User: A methionine sits on one strand of my target, proteasome assembly chaperone 3 from Scleractinia, at the site where an 89-residue minibinder is modelled.

Target: MAGQTVKTRQTAAIIEGTHTEVFCSAYQDRIFLIVSQFEKIGTLVSVNRMSPTESSSKREAQTFNTRILMGSDKEIWHVYAKQIGALINKHASKPVLLGIALKKHSPQILQQILKLLETNRVW

Starting binder: DDDEEEDRREAWNLYLHALREAARTGSRAALQSAIAIEPHLGEIPPEDLSAALEALIEILARSSSPEARRLRRRFERAKRRYERRRRRQ

A model of the two together, with the target as the first chain:
Amino acid sequence: MAGQTVKTRQTAAIIEGTHTEVFCSAYQDRIFLIVSQFEKIGTLVSVNRMSPTESSSKREAQTFNTRILMGSDKEIWHVYAKQIGALINKHASKPVLLGIALKKHSPQILQQILKLLETNRVW
Amino acid sequence: DDDEEEDRREAWNLYLHALREAARTGSRAALQSAIAIEPHLGEIPPEDLSAALEALIEILARSSSPEARRLRRRFERAKRRYERRRRRQ
Repeated sequence: MAGQTVKTRQTAAIIEGTHTEVFCSAYQDRIFLIVSQFEKIGTLVSVNRMSPTESSSKREAQTFNTRILMGSDKEIWHVYAKQIGALINKHASKPVLLGIALKKHSPQILQQILKLLETNRVW
Repeated sequence: DDDEEEDRREAWNLYLHALREAARTGSRAALQSAIAIEPHLGEIPPEDLSAALEALIEILARSSSPEARRLRRRFERAKRRYERRRRRQ
């Protein structure tokens, strides 16, 4: 658990009028990521690429399994987590542990988050 | 099943370790995340609760805000209660 070399980056932006902080940490075996707007209890999501054996599709090695570890949210956080996972896995084949605490969600907010992550990646 | 529970447990342990490291570097988001965990303490596996509370106490100690101080004290009390129960059992 401890003792890994860790690359980190922290940044902030205003996304649709709301101060949004992003913290990224790259471990050897996982990417840790926080996206937070300060007001709400966040949702903790584990994002893993599904193995071919777990997928019923014969060629779908890029499907993501997402699990809510904390929080009782539904499909929207799974959608965010899968798109963030896809972004990260373009550059690094690693699981993601995502903490997300947003006041609002919309396609525009998601796109701005993805852009912010890409310009500040440590992966 | 058992593999999924072990994966969830490992993810929780990594999350708390990662929050501790982020807080050490001054991350406000890490502090906010630690504050947000309090209502969800019951979701932490019981065998990990003492270590989790210790990590949260360390994270909150990096903030001088009154909210962080109050919550840190709550976690310290909870950790002592957990350790007393374990000793009796």

Binder Gln32, in helix 2, hydrogen-bonds to target Ser36 and rests against Phe38. Does Gln32Tyr hurt binding?

Expert: Every structure, gain and loss described here is a computational estimate, not a measurement. Yes, it is predicted to hurt. No reliable pose emerges; the ring may be too bulky for this spot.

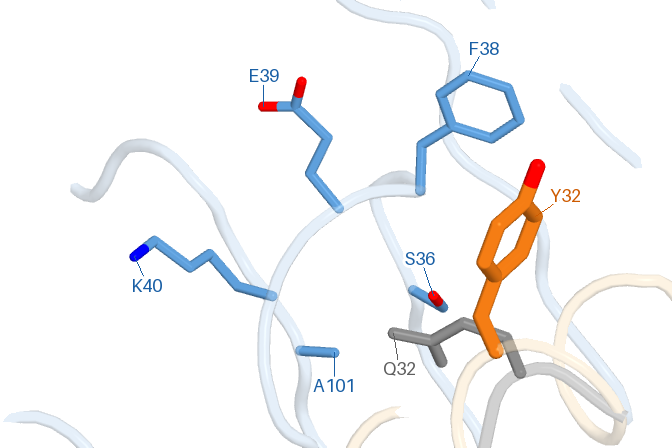
Gln32Tyr near target Ser36 and Phe38, with the old side chain gray, the new one orange and target residues blue. In every panel, a dashed line is a polar contact in that particular model; the text goes by what most predictions agree on, which may be fewer bonds.

User: Binder Leu19, in helix 1, leans on target Phe32. Does Leu19Tyr make the binder stick better?

Expert: No, predicted binding is worse. The variant's placement is uncertain, but a larger, hydroxyl-tipped side chain may fit this nonpolar surface poorly.

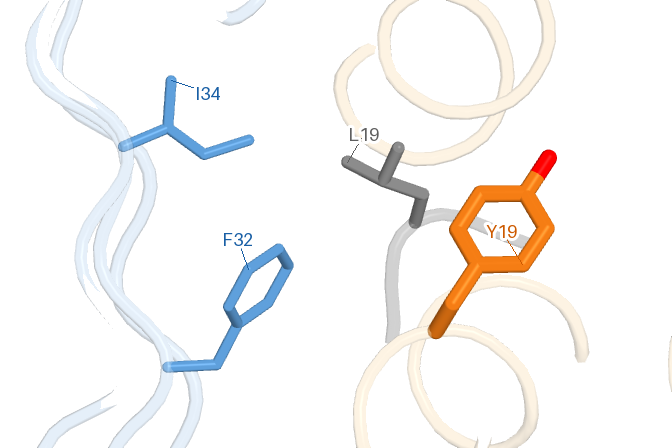
Leu19Tyr beside target Phe32 and Ile34.

User: Binder Tyr15 contacts target Phe32, Leu44 and Leu97, while binder Glu21 grazes target Tyr27. Should I prioritize Tyr15Val + Glu21Thr?

Expert: No, expected binding falls, with no dependable pose. Valine probably cannot span the patch that tyrosine covers, though either mutation could be responsible.

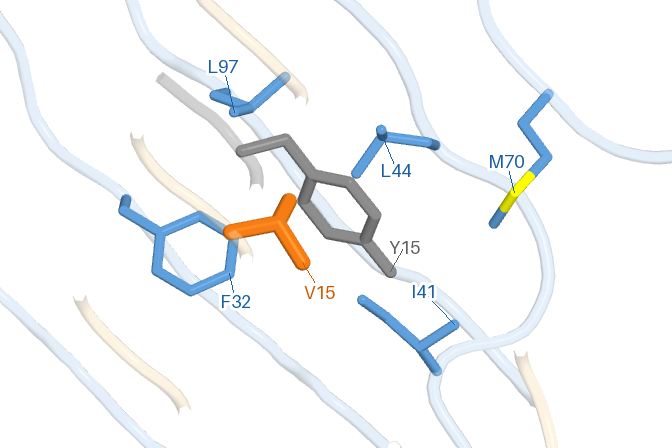
Tyr15Val among target Phe32, Leu44 and Leu97.

User: Binder His40 lies against target Ile41, Met70 and Gly71. What is the net effect of His40Val?

Expert: A predicted net loss. The new contacts are unclear; valine may lack the reach of histidine's flat ring.

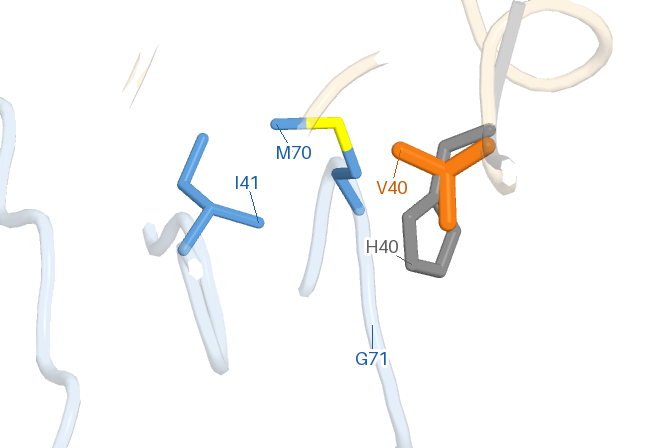
His40Val with target Ile41, Met70 and Gly71.

User: Binder Ala22 touches target Phe23. Is Ala22Ser favourable?

Expert: No, it is modelled as unfavourable, without a convincing pose. A hydroxyl beside that ring might shed water without finding a hydrogen-bond partner.

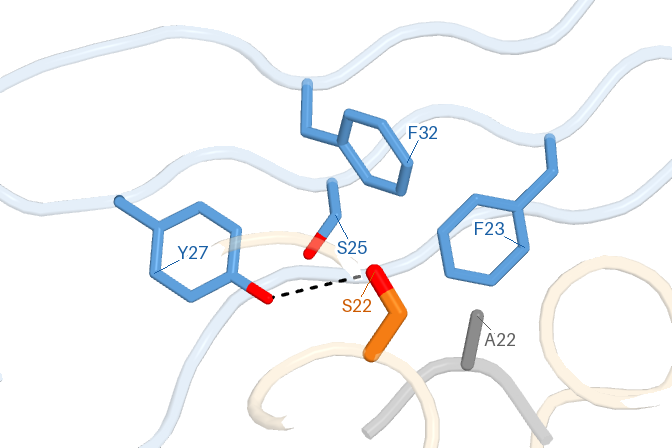
Ala22Ser near target Phe23 and Tyr27.

User: Back at binder Leu19, against target Phe32, does Leu19Met hurt binding?

Expert: Yes, predicted binding weakens and the docking is uncertain. Since tyrosine also loses, leucine's compact, branched shape may matter beyond its hydrophobicity.

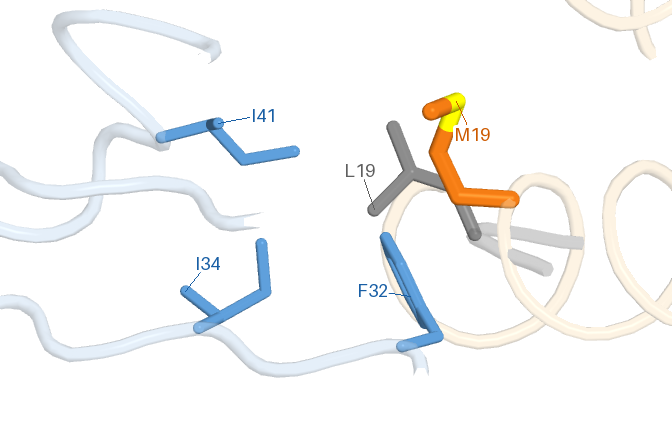
Leu19Met beside target Phe32, Ile34 and Ile41.

User: Binder Glu4 and Ala30 only brush target Arg67 and Ile34, respectively. Does Glu4Tyr + Ala30Leu stick better?

Expert: No, computed binding is worse, with no trustworthy pose. Leucine may crowd the target's strands, or the negative charge may be missed; this candidate cannot distinguish them.

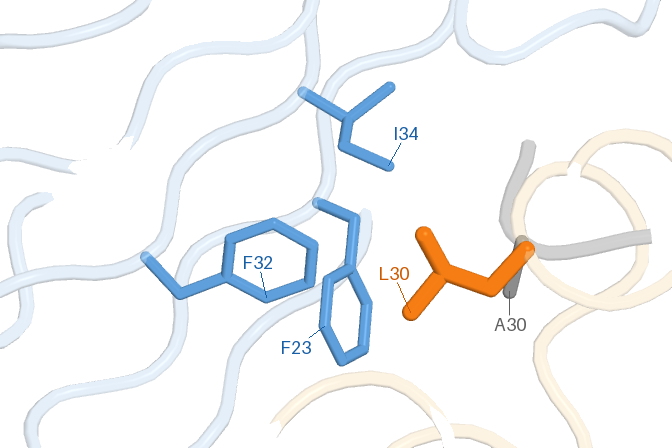
Ala30Leu near target Phe23, Phe32 and Ile34.

User: Binder His17 rests on target Ala2 and Tyr27. Should I prioritize His17Ala?

Expert: No, binding is expected to fall, so the starting design remains the running best. The pose is unresolved, but a methyl probably offers target Tyr27 too little contact.

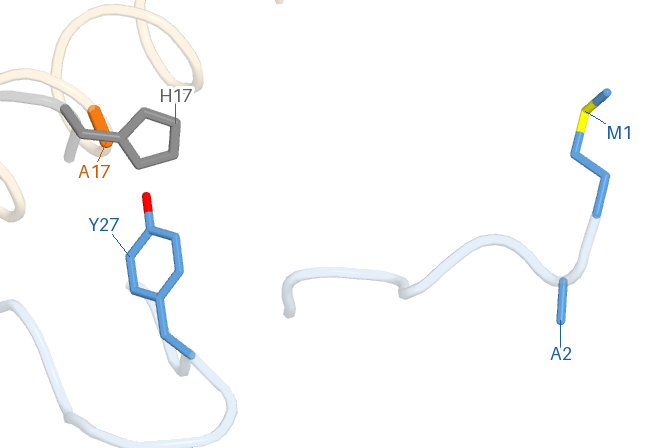
His17Ala with target Met1, Ala2 and Tyr27.

User: Binder Leu14 lies along target Arg30. What is the net effect of Leu14Val?

Expert: A large predicted gain, making this the running best. Val14 keeps target Arg30 and adds Leu97, while binder Ser27 gains a hydrogen bond to target Gln10. The shorter side chain may let helix 1 seat more snugly.

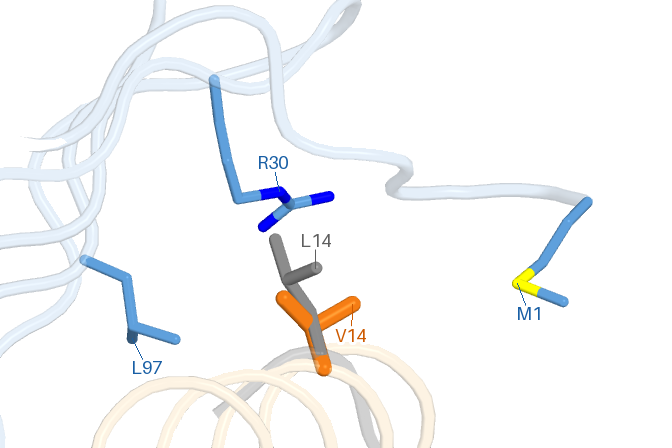
Leu14Val beside target Arg30 and Leu97.

User: In that design, binder Glu4 skims target Arg67 and binder Gln32 meets target Phe38. Is Glu4Gln + Gln32Ile favourable?

Expert: No, it is predicted to be strongly unfavourable, with no reliable placement. Together with Gln32Tyr, this suggests that position 32 suits a slender polar side chain, although losing Glu4's charge could also contribute.

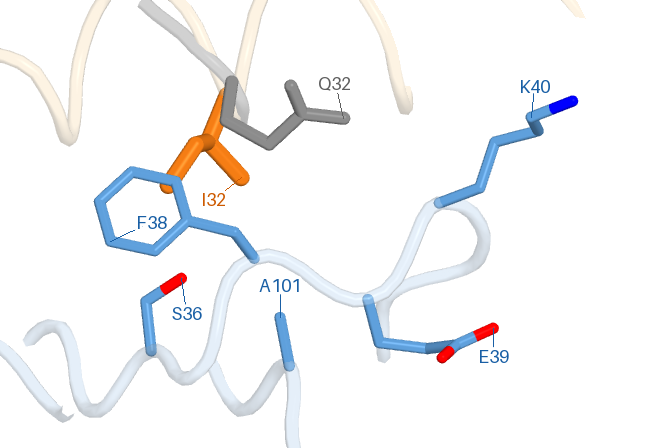
Gln32Ile, overlaid on the earlier design's pose, near target Ser36 and Phe38.

User: Binder Ala36 hardly reaches target Lys40, Gly42 and Met70. Does Ala36Asn hurt binding?

Expert: No, it is predicted to help, and it joins the running best. Asn36 lies against target Lys40 and hydrogen-bonds to the backbone of Glu39 and Lys40. Those bonds likely outweigh the contact lost between binder Ala29 and target Ile34.

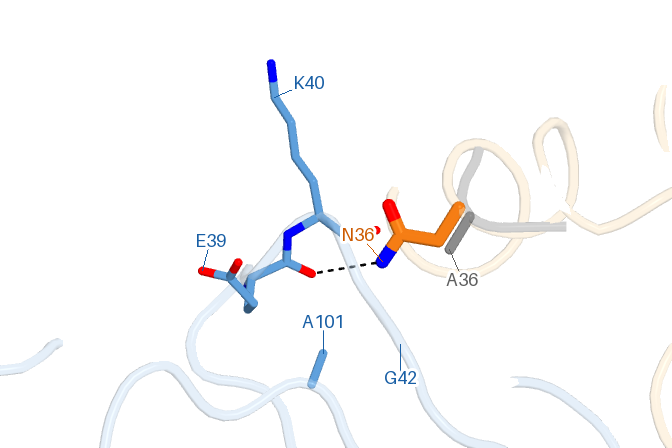
Ala36Asn with target Glu39, Lys40 and Gly42.

User: Binder His17 and Ala18 contact target Tyr27, which binder Glu21 grazes. Ala18 also meets target Phe32, and binder Glu43 touches target Met70. Does His17Asp + Ala18Gly + Glu21Arg + Glu43Lys stick better?

Expert: Yes, modelled binding improves, and all four carry forward. Asp17 and the Gly18 backbone hydrogen-bond to target Tyr27, Arg21 reaches target Val6, and Lys43 hydrogen-bonds to the backbone of target Leu69. Binder Asp7 also gains a salt bridge to target Arg30.

These polar links may offset lost contacts with target Phe23 and Phe38, and between binder Tyr15 and target Leu97, as well as binder Arg8 nearing the like-charged target Arg67. No single mutation can take the credit.

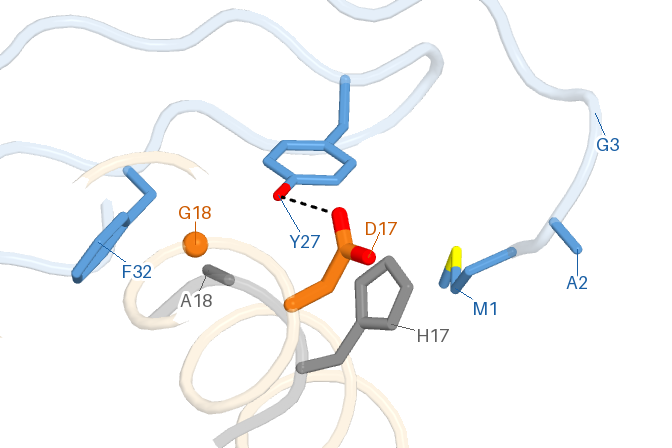
His17Asp + Ala18Gly near target Met1, Tyr27 and Phe32.

User: Binder Tyr15 now nestles among target Phe32, Ile41, Leu44 and Met70. Should I prioritize Tyr15Arg?

Expert: No, predicted binding falls sharply, leaving no credible pose. Burying a charge there is probably costly, and the earlier valine candidate also fits a preference for a broad ring.

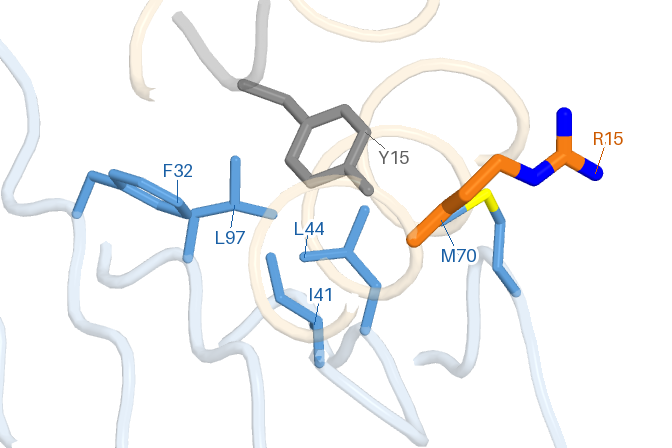
Tyr15Arg, overlaid on the earlier design's pose, among target Phe32, Leu44 and Met70.

User: Binder Glu10 sits close to target Asp29, another negative charge. What is the net effect of Glu10Ala?

Expert: A computed net gain, so it is kept. Ala10 makes only glancing contact with target Asp29 and Arg30, so the benefit likely comes from removing repulsion.

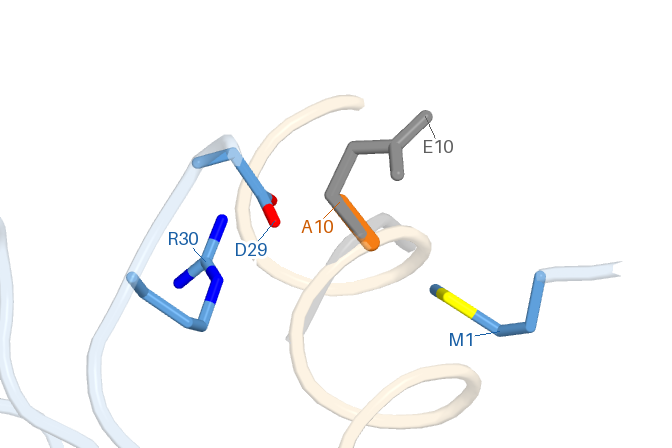
Glu10Ala beside target Asp29 and Arg30.

User: Binder Arg21 touches target Val6, and binder Ala22 touches target Phe23. Is Arg21Gln + Ala22Arg favourable?

Expert: No, the prediction is strongly unfavourable. Arg22 forms a salt bridge with target Glu21 and contacts Phe23 and Ile34, but Gln21 merely brushes target Tyr27. Binder Ser27 loses a hydrogen bond to target Glu21, and binder Val14 and Asp17 leave target Met1. The bulky arginine may displace its neighbours, though the two mutations are not separated.

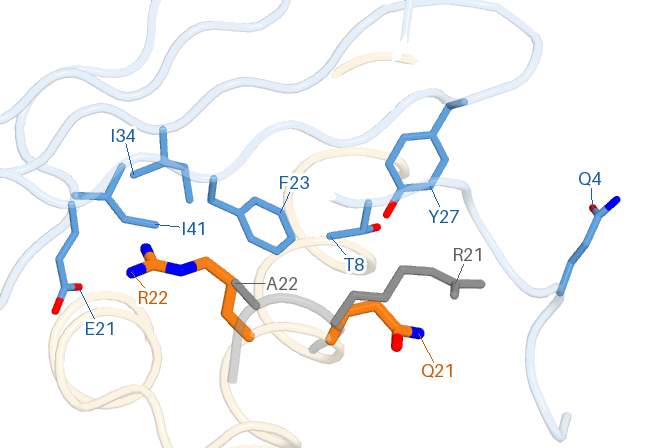
Arg21Gln + Ala22Arg near target Glu21, Phe23, Tyr27 and Ile34.

User: Binder Asp7 forms salt bridges with target Arg30 and Arg67. Does Asp7Trp hurt binding?

Expert: Yes, it is expected to hurt. Trp7 spreads over target Arg30, Ser46, Asn48 and Pro95, while binder Val14 loses target Met1. The added surface apparently cannot replace the charge pairing.

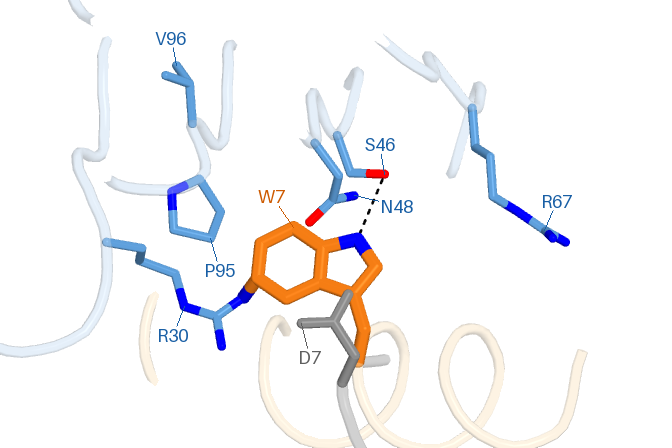
Asp7Trp among target Arg30, Ser46, Asn48, Arg67 and Pro95.

User: Binder Asn13 only just reaches target Met1. Does Asn13Asp stick better?

Expert: No, predicted binding is far worse. Asp13 has no consistent partner, and binder Val14 loses target Met1. These small contact changes do not explain so large a drop.

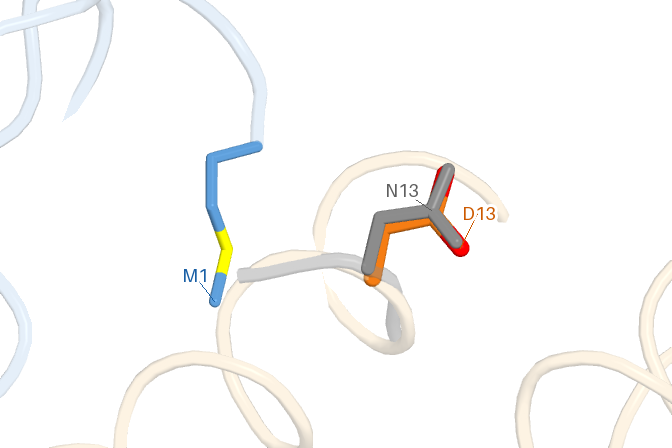
Asn13Asp near target Met1.

User: Binder Trp12 now lightly touches target Leu69 and Met70, and binder Ser33 hydrogen-bonds to the backbone of target Ile41. Should I prioritize Trp12Phe + Ser33Ile?

Expert: Yes, predicted binding rises, and this becomes the running best. Phe12 settles against target Leu44, Leu69 and Met70, and Ile33 against target Ile41. Binder Ala29 and Gln32 pick up target Phe38, and Ala29 gains a backbone hydrogen bond to target Glu21. A closer hydrophobic fit is the likely reason, with each mutation's share unknown.

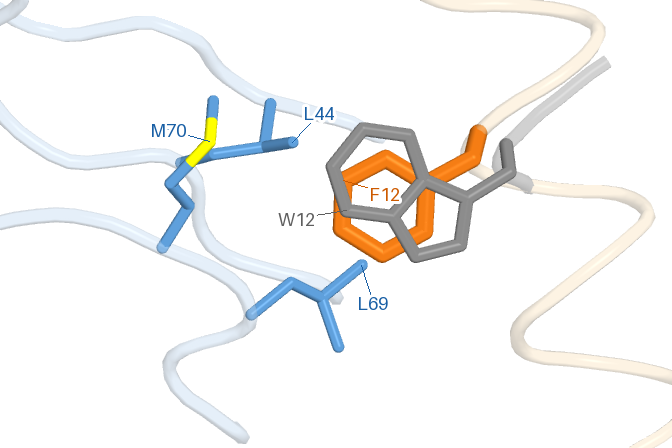
Trp12Phe with target Leu44, Leu69 and Met70.

User: Which design is best overall?

Expert: It carries Glu10Ala + Trp12Phe + Leu14Val + His17Asp + Ala18Gly + Glu21Arg + Ser33Ile + Ala36Asn + Glu43Lys. It is predicted to bind far better than the start, with a confidently modelled interface.

Final binder: DDDEEEDRRAAFNVYLDGLRRAARTGSRAALQIAINIEPHLGKIPPEDLSAALEALIEILARSSSPEARRLRRRFERAKRRYERRRRRQ

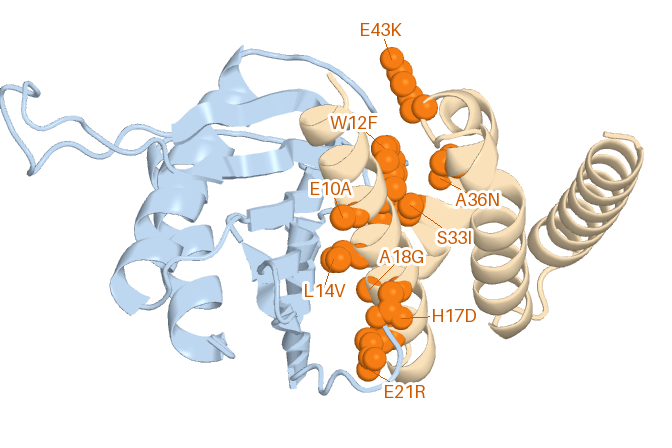
The final complex, with the target pale blue, the binder pale orange and side chains that differ from the start as orange spheres.

User: What does this target want from a binder?

Expert: The predictions favour closely fitted nonpolar side chains at the centre. Binder Phe12 and Tyr15 together cover target Phe32, Leu44, Leu69 and Met70. Binder Ile33, Ile37 and His40 gather around target Ile41, the latter two also reaching Met70. A compact valine suits position 14, leucine suits 19, and a small alanine at 22 suits target Phe23.

Around that centre, they favour matched polar groups: an acid at binder position 7 for target Arg30, a neutral residue at 10 beside target Asp29, and amides at 32 and 36 near target Lys40. Binder Asp17 and Gly18 hydrogen-bond to target Tyr27, and binder residues 27 to 29 to target Glu21.

They argue against shrinking or charging Tyr15, trimming position 17 to alanine or 40 to valine, placing acids at 10 or 13, putting polar or bulky groups at 22, and trading Asp7 or Gln32 for hydrophobic bulk.